# Changes to a minibinder for NAD(P)H-quinone oxidoreductase subunit J

The target was NAD(P)H-quinone oxidoreductase subunit J from Nitrososphaerota.

Target sequence: MEKAIANVNKENHVELKEDSNYPLSSELLSSLANNFGDKVGIVYKKEFRSKIMVKPENLVEVALFLRNHHGFDHAESASGTDYPADNEIELNYHLGSYSNTDYYPYIVILSTRVNRDDPKSNSLINIFPSVEYHERETYEMLGVYFLGHPRNERFILPEDWADIPPLRKDFRIKGR

Starting binder sequence: MSEERKEAEKALEKALELAQKLKEEGYDEETVNRIKSIGFRRALLFLGPDDDDVAEELYRKYIR

Backbone model:
């Protein structure tokens, strides 16, 4: 579903019977709702995965909560997706656990959206060191600046492409 | 879709082989099951939310 962030509305939050069919997701998402309320939107939930959406200003706080209270101590991947119709870039962190046995088979996807014209997000490198190269790649390919990341610099693209990130869907149109 | 399932199965098979070797080396059941569960999570990276039936099938067949 490529509709706007508004699609992460609260309908999933009110479907109590469906919540009980996915025990791990229900436990995690209830904990997030109790601690963050409307700051955490549920995009979907499944048996072994869920996706949540937060505003950029809440990203670090929610990431720390997931690590410290539920043992999501490893980012398996981090990536970006361009949404030009919404004027946004979506960042997705796939988080797993090596320390919480209940969540060994589980992925939570922590997502946020940043403004496409000034795309900045706080780096999660100090929470999940494994994102170092993932965030560098996202910076190079989509132009998202990660505040606090030590290597916000290009390493793949030629210098004359530096101001037009090639994975943006309007790459050829942004001419002047 | 079938390429994603193939990659997930390949990742899972790799974890199951490691788990079997650990079992043969005398590691306890808890350690063996931990490796299988983490291997399943690695396999999930190749699947999406539309593949939940595949994920549940693989879990039931190989993990539980």
């Amino acid at each position: 579903m490529e509709k706007a962030i508004a699609n992460v509305n609260k309908e999933n939050h009110v479907e109590l019977k469906e919540d009980s069919n996915y025990p791990l997701s229900s436990e995690l998402l209830s904990s997030l709702a109790n601690n963050f309320g409307d700051k955490v939107g549920i995009v979907y939930k499944k048996e072994f995965r869920s996706k949540i959406m937060v505003k950029p200003e809440n990203l670090v706080e929610v990431a720390l909560f997931l690590r410290n209270h539920h043992g999501f101590d490893h980012a398996e991947s981090a990536s970006g997706t361009d949404y030009p119709a919404d004027n946004e870039i979506e960042l997705n962190y796939h988080l797993g656990s090596y320390s919480n046995t209940d969540y060994y088979p589980y992925i939570v996807i922590l997502s946020t959206r940043v403004n496409r014209d000034d795309p900045k997000s706080n780096s999660l490198i100090n929470i999940f060191p494994s994102v170092e190269y993932h965030e560098r790649e996202t910076y190079e390919m989509l132009g998202v600046y990660f505040l606090g990341h030590p290597r916000n610099e290009r390493f793949i693209l030629p210098e004359d492409w530096a101001d037009i990130p090639p994975l943006r869907k309007d790459f050829r149109i942004k001419g002047r | 879709m079938s390429e994603e399932r193939k990659e997930a199965e390949k990742a899972l098979e790799k974890a199951l082989e490691l788990a079997q070797k650990l079992k043969e080396e005398g590691y306890d059941e808890e350690t063996v099951n931990r490796i299988k569960s983490i291997g399943f999570r690695r396999a999930l990276l190749f699947l999406g939310p539309d593949d939940d039936d595949v994920a549940e099938e693989l879990y039931r067949k190989y993990i539980r």

All structures and binding effects described here were computed with a model, and none was measured.

## Phenylalanine 40 to valine

According to the prediction, changing phenylalanine 40 to valine made the binder far worse at holding the target. In the starting design, this helix 2 residue lay against the target's Phe48 and Pro105. The mutant could not be placed reliably, perhaps because a short, branched valine cannot cover the surface that an aromatic ring does.

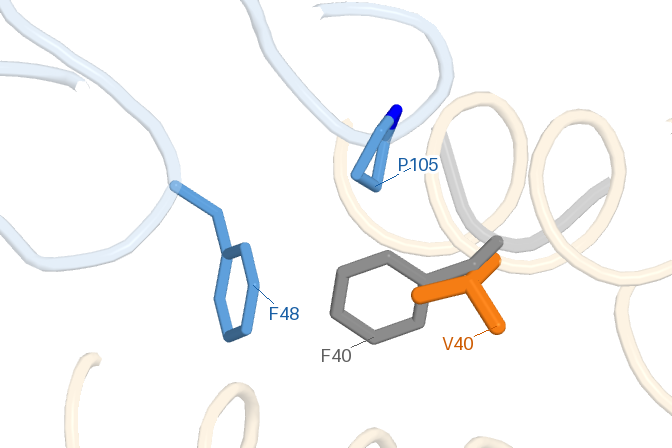
Phenylalanine 40 to valine, overlaid on the earlier pose near the target's Phe48 and Pro105, with the old side chain gray, the new one orange and target residues blue. Dashes in these pictures mark polar contacts in a single prediction; the discussion ignores those that don't recur across predictions.

## Arginine 41 to histidine

With arginine 41 changed to histidine, the binder's predicted hold loosened greatly. From helix 2, Arg41 had formed a salt bridge with the target's Glu76, hydrogen-bonded to the backbone of Ser97 and Tyr104, and rested against Gly96, Ser97, Pro105, Tyr106 and Ile107. Histidine is shorter and usually uncharged, which may explain why no convincing complex emerged. The starting design was retained.

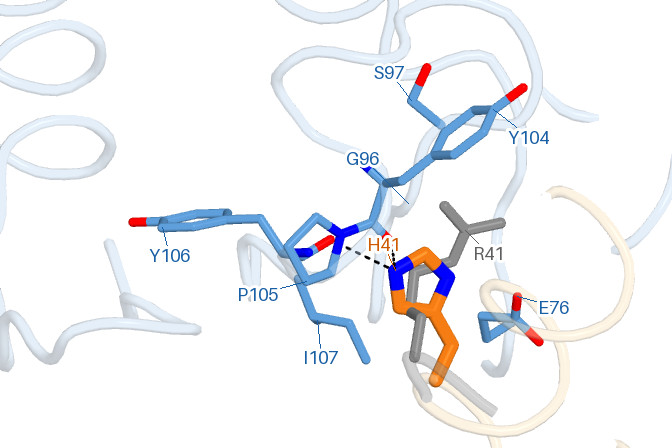
Arginine 41 to histidine, with the target's Glu76, Gly96, Ser97 and Tyr104 through Ile107.

## Serine 37 to glutamine

The binder was next altered by changing serine 37 to glutamine, and its modelled grip tightened. Both side chains reached from helix 2 to the target's Tyr104 and Pro105, but the longer glutamine may have covered them better. Elsewhere, the binder's Arg34 traded a hydrogen bond to the target's Tyr104 for one to the backbone of Tyr98, and the binder's Asp52 gained one to the backbone of the target's Glu47. This mutant became the best design so far.

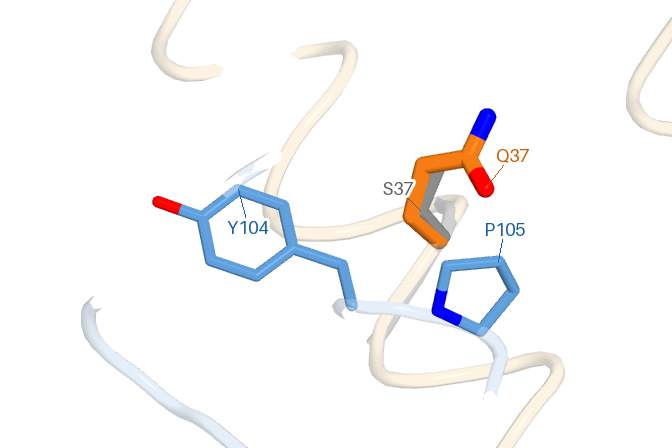
Serine 37 to glutamine, beside the target's Tyr104 and Pro105.

## Glutamine 37 to serine, leucine 45 to asparagine, aspartate 52 to glutamate

Given glutamine 37 to serine, leucine 45 to asparagine and aspartate 52 to glutamate, the model expected binding far below that of the best design so far. The binder adopted a different pose, in which positions 37 and 52 had no stable partners. Leu45, in helix 2, had lain against the target's Glu76 and Ile107, whereas Asn45 hydrogen-bonded to Ser79 and Thr81 and touched Asn92. Losing a hydrophobic anchor was a plausible cause, although the changes were not separated.

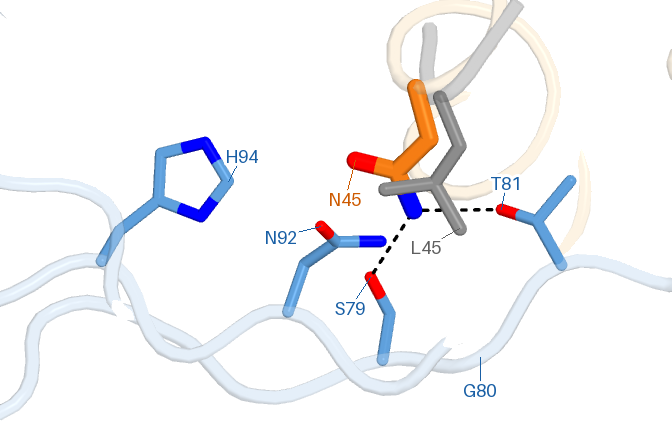
Leucine 45 to asparagine, with the old binder overlaid on the new pose near the target's Ser79, Thr81 and Asn92.

## Phenylalanine 40 to valine, with Gln37 present

In the Gln37 design, phenylalanine 40 to valine was predicted to make the binder much poorer at holding the target. Again the model found no dependable pose. Gln37 apparently could not compensate for removing the ring that met the target's Phe48 and Pro105.

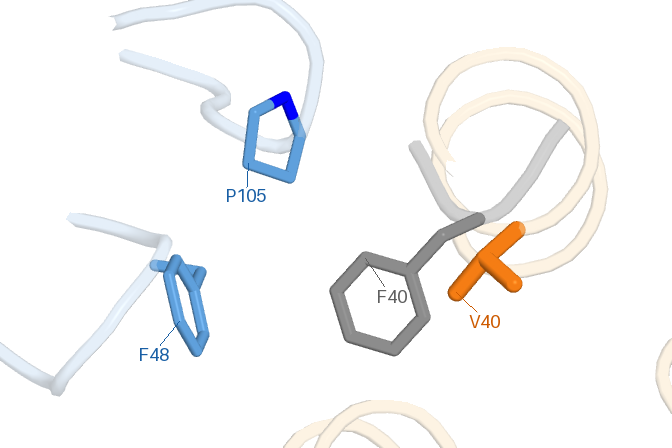
Phenylalanine 40 to valine, next to the target's Phe48 and Pro105.

## Arginine 34 to lysine

Once arginine 34 was changed to lysine, the computed hold tightened. Like arginine, lysine at this helix 2 position hydrogen-bonded to the backbone of the target's Tyr98 and lay against Tyr104. Both offer a positive tip on a flexible chain, and the contacts did not explain the difference. Lys34 joined Gln37 in the best design so far.

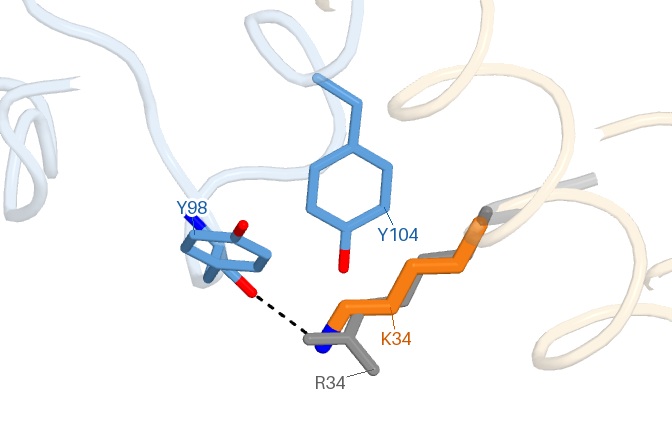
Arginine 34 to lysine, with the target's Tyr98 and Tyr104.

## Phenylalanine 40 to asparagine, arginine 41 to isoleucine, leucine 45 to aspartate

Helix 2 was altered by phenylalanine 40 to asparagine, arginine 41 to isoleucine and leucine 45 to aspartate. The predicted grip loosened sharply, and the binder moved to another surface. There Asn40 hydrogen-bonded to the backbone of the target's Ile42, Ile41 touched its Leu16 and Ile42, and Asp45 paired with its Lys45. Hydrophobic residues had become polar and a charged one hydrophobic, so the helix probably no longer matched the original site.

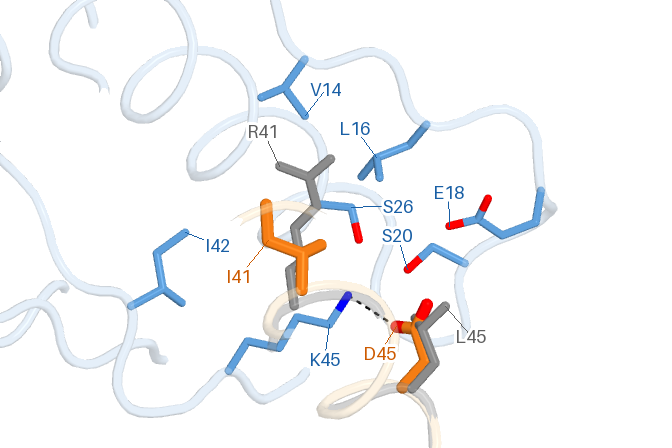
Arginine 41 to isoleucine and leucine 45 to aspartate, with the old binder overlaid on the new pose near the target's Leu16, Ile42 and Lys45.

## Proline 49 to leucine

For proline 49 to leucine, the model expected greatly diminished binding. Pro49, in the loop between helices 2 and 3, had rested on the target's Tyr44, but the mutant gave no trustworthy complex. Leucine is also hydrophobic, so the missing property may have been proline's compact ring or its restraint of the backbone.

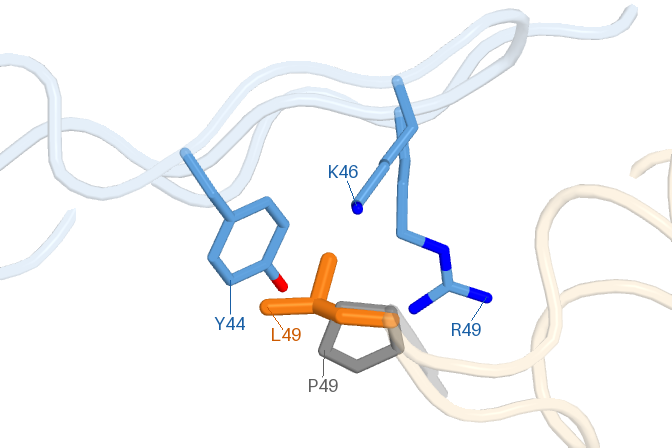
Proline 49 to leucine, overlaid on the earlier pose near the target's Tyr44, Lys46 and Arg49.

## Glutamate 4 to asparagine, aspartate 52 to asparagine, glutamate 56 to isoleucine

According to the prediction, glutamate 4 to asparagine, aspartate 52 to asparagine and glutamate 56 to isoleucine together made the binder better at holding the target. Position 4, in helix 1, stayed out of the interface. In helix 3, Asn52 kept aspartate's contacts with the target's Lys46 and Glu47 backbone and added a hydrogen bond to Tyr22. Glu56 had placed a negative charge close to the target's Glu47, which Ile56 touched without that repulsion.

The binder's Arg42 also gained a salt bridge to the target's Glu76, while its Arg41 stopped packing against the target's Tyr104. Removing negative charge near Glu47 plausibly helped, but no single change could be credited. All three passed into the best design so far.

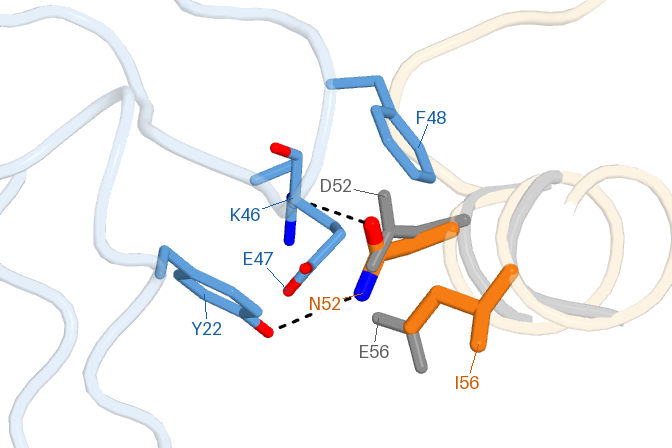
Aspartate 52 to asparagine and glutamate 56 to isoleucine, with the target's Tyr22, Lys46, Glu47 and Phe48.

## Phenylalanine 40 to tryptophan

With phenylalanine 40 changed to tryptophan, the modelled hold loosened severely. Trp40 still met the target's Phe48 and Pro105 and even hydrogen-bonded to the Pro105 backbone. Its neighbours shifted, however: the binder's Ile38 lost the target's Tyr104, and Arg41 no longer packed against the target's Ser97 and Pro105, though it packed more closely with Glu76. The larger ring may have displaced the helix. Together with valine, it suggested a site that fitted phenylalanine closely.

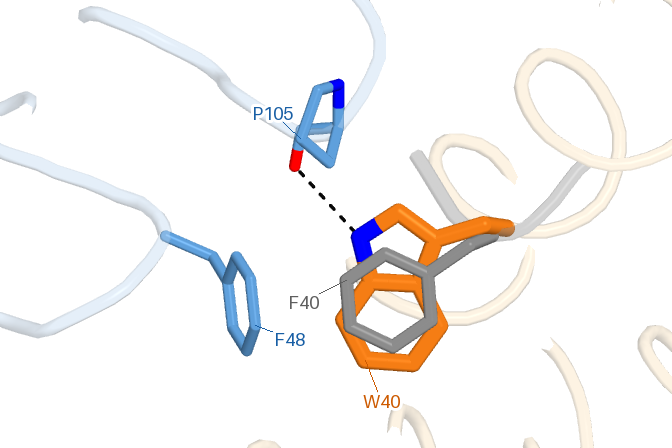
Phenylalanine 40 to tryptophan, beside the target's Phe48 and Pro105.

## Threonine 31 to glutamate

The binder was altered by threonine 31 to glutamate, and its predicted grip stayed about as it was. Neither side chain at this helix 2 position made lasting contact with the target, which probably explained the tolerance. Thr31 was kept.

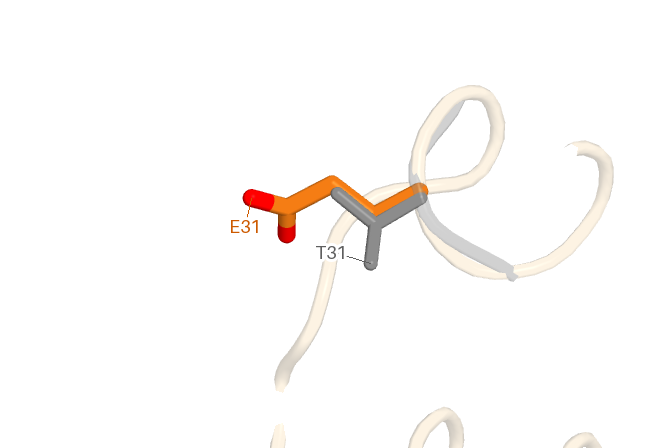
Threonine 31 to glutamate, with the old binder overlaid on the new pose and no target residue near enough to draw.

## Alanine 43 to serine, glycine 48 to serine, asparagine 52 to aspartate

Given alanine 43 to serine, glycine 48 to serine and asparagine 52 to aspartate, the model expected diminished binding. Position 43, in helix 2, did not engage the target. In the loop, Gly48 had only grazed the target's Arg49, to which Ser48 made a backbone hydrogen bond. Asp52, however, lacked the hydrogen bond to the target's Tyr22, and the binder's Arg41 lost its packing against the target's Ser97. The changes were not kept.

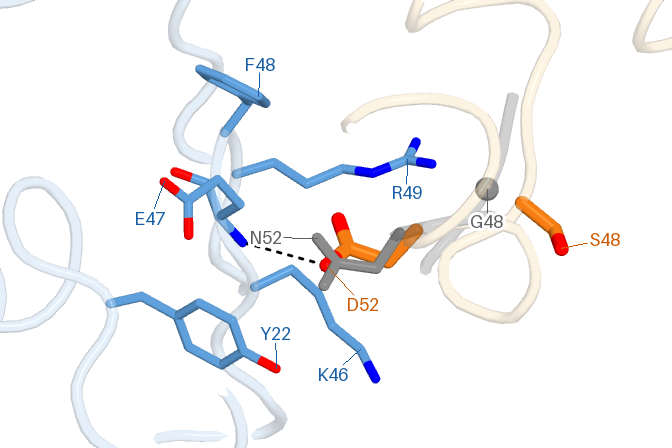
Asparagine 52 to aspartate and glycine 48 to serine, with the target's Tyr22 and Lys46 through Arg49.

## Glutamate 13 to arginine, glycine 48 to serine, asparagine 52 to aspartate

Glutamate 13 to arginine, glycine 48 to serine and asparagine 52 to aspartate were predicted to leave the binder worse at holding the target. Position 13, in helix 1, had no steady partner, and Ser48 merely brushed the target's Arg49. Asp52 again lacked the bond to the target's Tyr22. The changes shared with the previous mutant were the likely cause, but the loss of that bond could not be distinguished from the loss of glycine's flexibility.

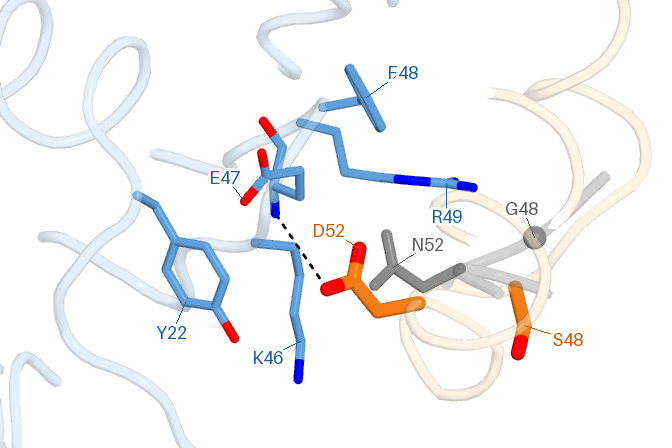
Glycine 48 to serine and asparagine 52 to aspartate, near the target's Tyr22, Lys46, Glu47 and Arg49.

## Alanine 55 to glutamine

When alanine 55 was changed to glutamine, the computed hold loosened. Ala55, in helix 3, had lightly touched the target's Phe48, and glutamine added only a glancing contact with Arg49. The contacts gave no clear reason, although a larger polar group may have fitted poorly there. Alanine was retained.

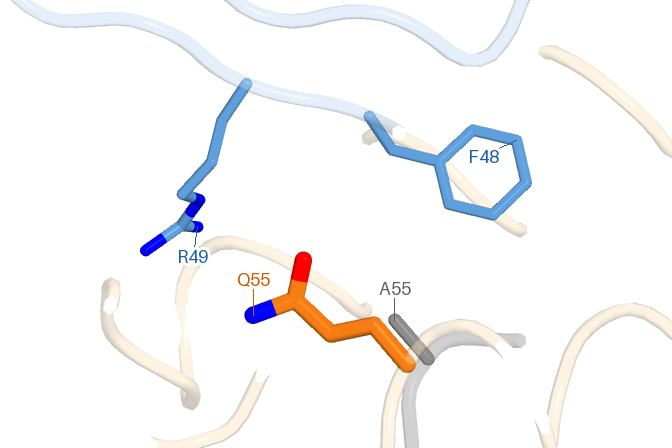
Alanine 55 to glutamine, with the target's Phe48 and Arg49.

## Glutamate 29 to proline

Changing glutamate 29 to proline kept the predicted grip roughly as it was. The position lay away from the target and early in helix 2, where proline is often tolerated. The salt bridge from the binder's Arg42 to the target's Glu76 disappeared, suggesting that it contributed little. Glu29 was kept.

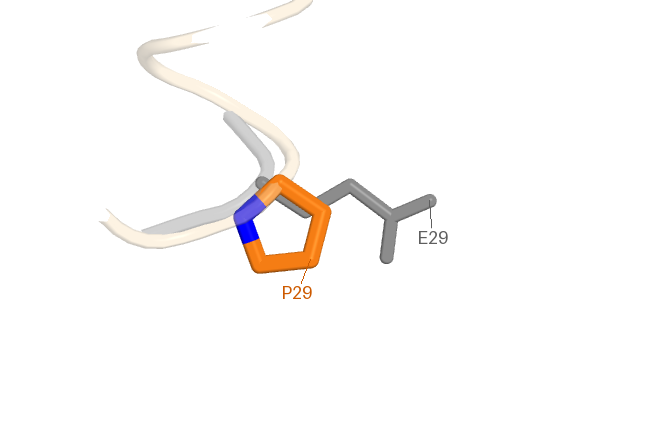
Glutamate 29 to proline, with no target residue close enough to show.

## Lysine 34 to glutamate, glutamine 37 to alanine, arginine 41 to asparagine

With lysine 34 to glutamate, glutamine 37 to alanine and arginine 41 to asparagine, the model expected far weaker binding, and no reliable pose was found. All three original residues had engaged the target's loop from Ser97 to Tyr106, and Arg41 had also paired with Glu76. The histidine mutant suggested that losing Arg41 might suffice, but the other changes could have contributed.

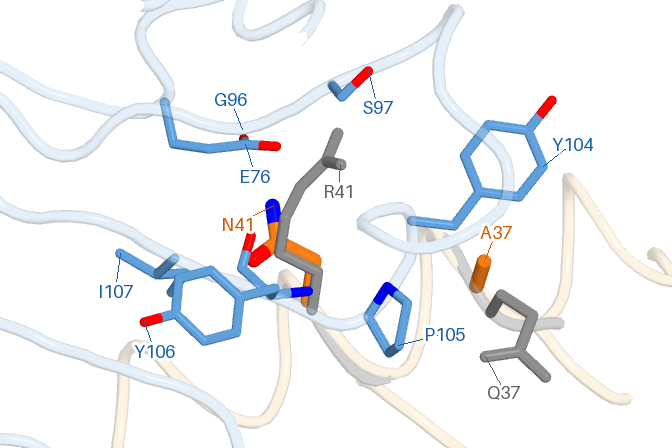
Arginine 41 to asparagine and glutamine 37 to alanine, overlaid on the earlier pose near the target's Glu76, Ser97, Tyr104 and Pro105.

## The final design

The best design overall carried glutamate 4 to asparagine, arginine 34 to lysine, serine 37 to glutamine, aspartate 52 to asparagine and glutamate 56 to isoleucine. It was predicted to bind far better than the starting design, and its interface was modelled with confidence.

Final binder sequence: MSENRKEAEKALEKALELAQKLKEEGYDEETVNKIKQIGFRRALLFLGPDDNDVAIELYRKYIR

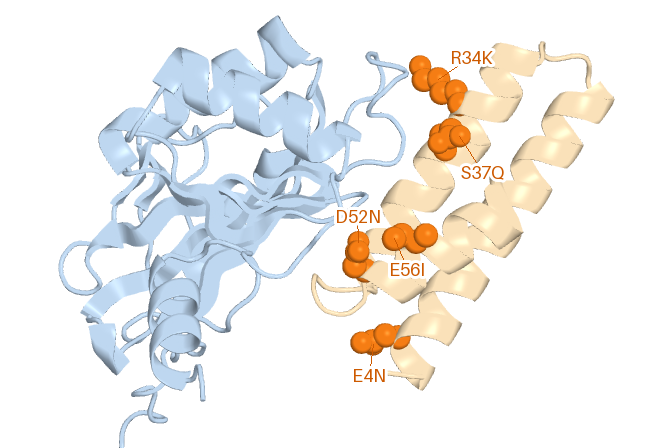
The final complex, with the target pale blue, the binder pale orange and side chains that differ from the start as orange spheres.

## What the target wants from a binder

The predictions favored an interface centred on binder helix 2. They preferred phenylalanine at position 40, against the target's Phe48 and Pro105, and arginine at 41, reaching its Glu76 and the backbone of Ser97 and Tyr104. Lysine at 34 and glutamine at 37 suited the surface around the target's Tyr104. The binder's Ile38, Leu44, Leu45 and Tyr59 supplied further hydrophobic packing, though none was tested alone.

Beyond that helix, the predictions favored proline at 49 against the target's Tyr44 and a small residue at 55. Neutral residues near the target's Glu47, asparagine at 52 and isoleucine at 56, were favored as part of a combined change.

The changes to avoid, by the same predictions, were a smaller or larger side chain at 40 and replacement of Arg41 or Pro49. Polar residues at 45, and serine at 48 together with aspartate at 52, appeared only in mutants with weaker predicted binding. The substitutions at 29 and 31, away from the target, made little difference.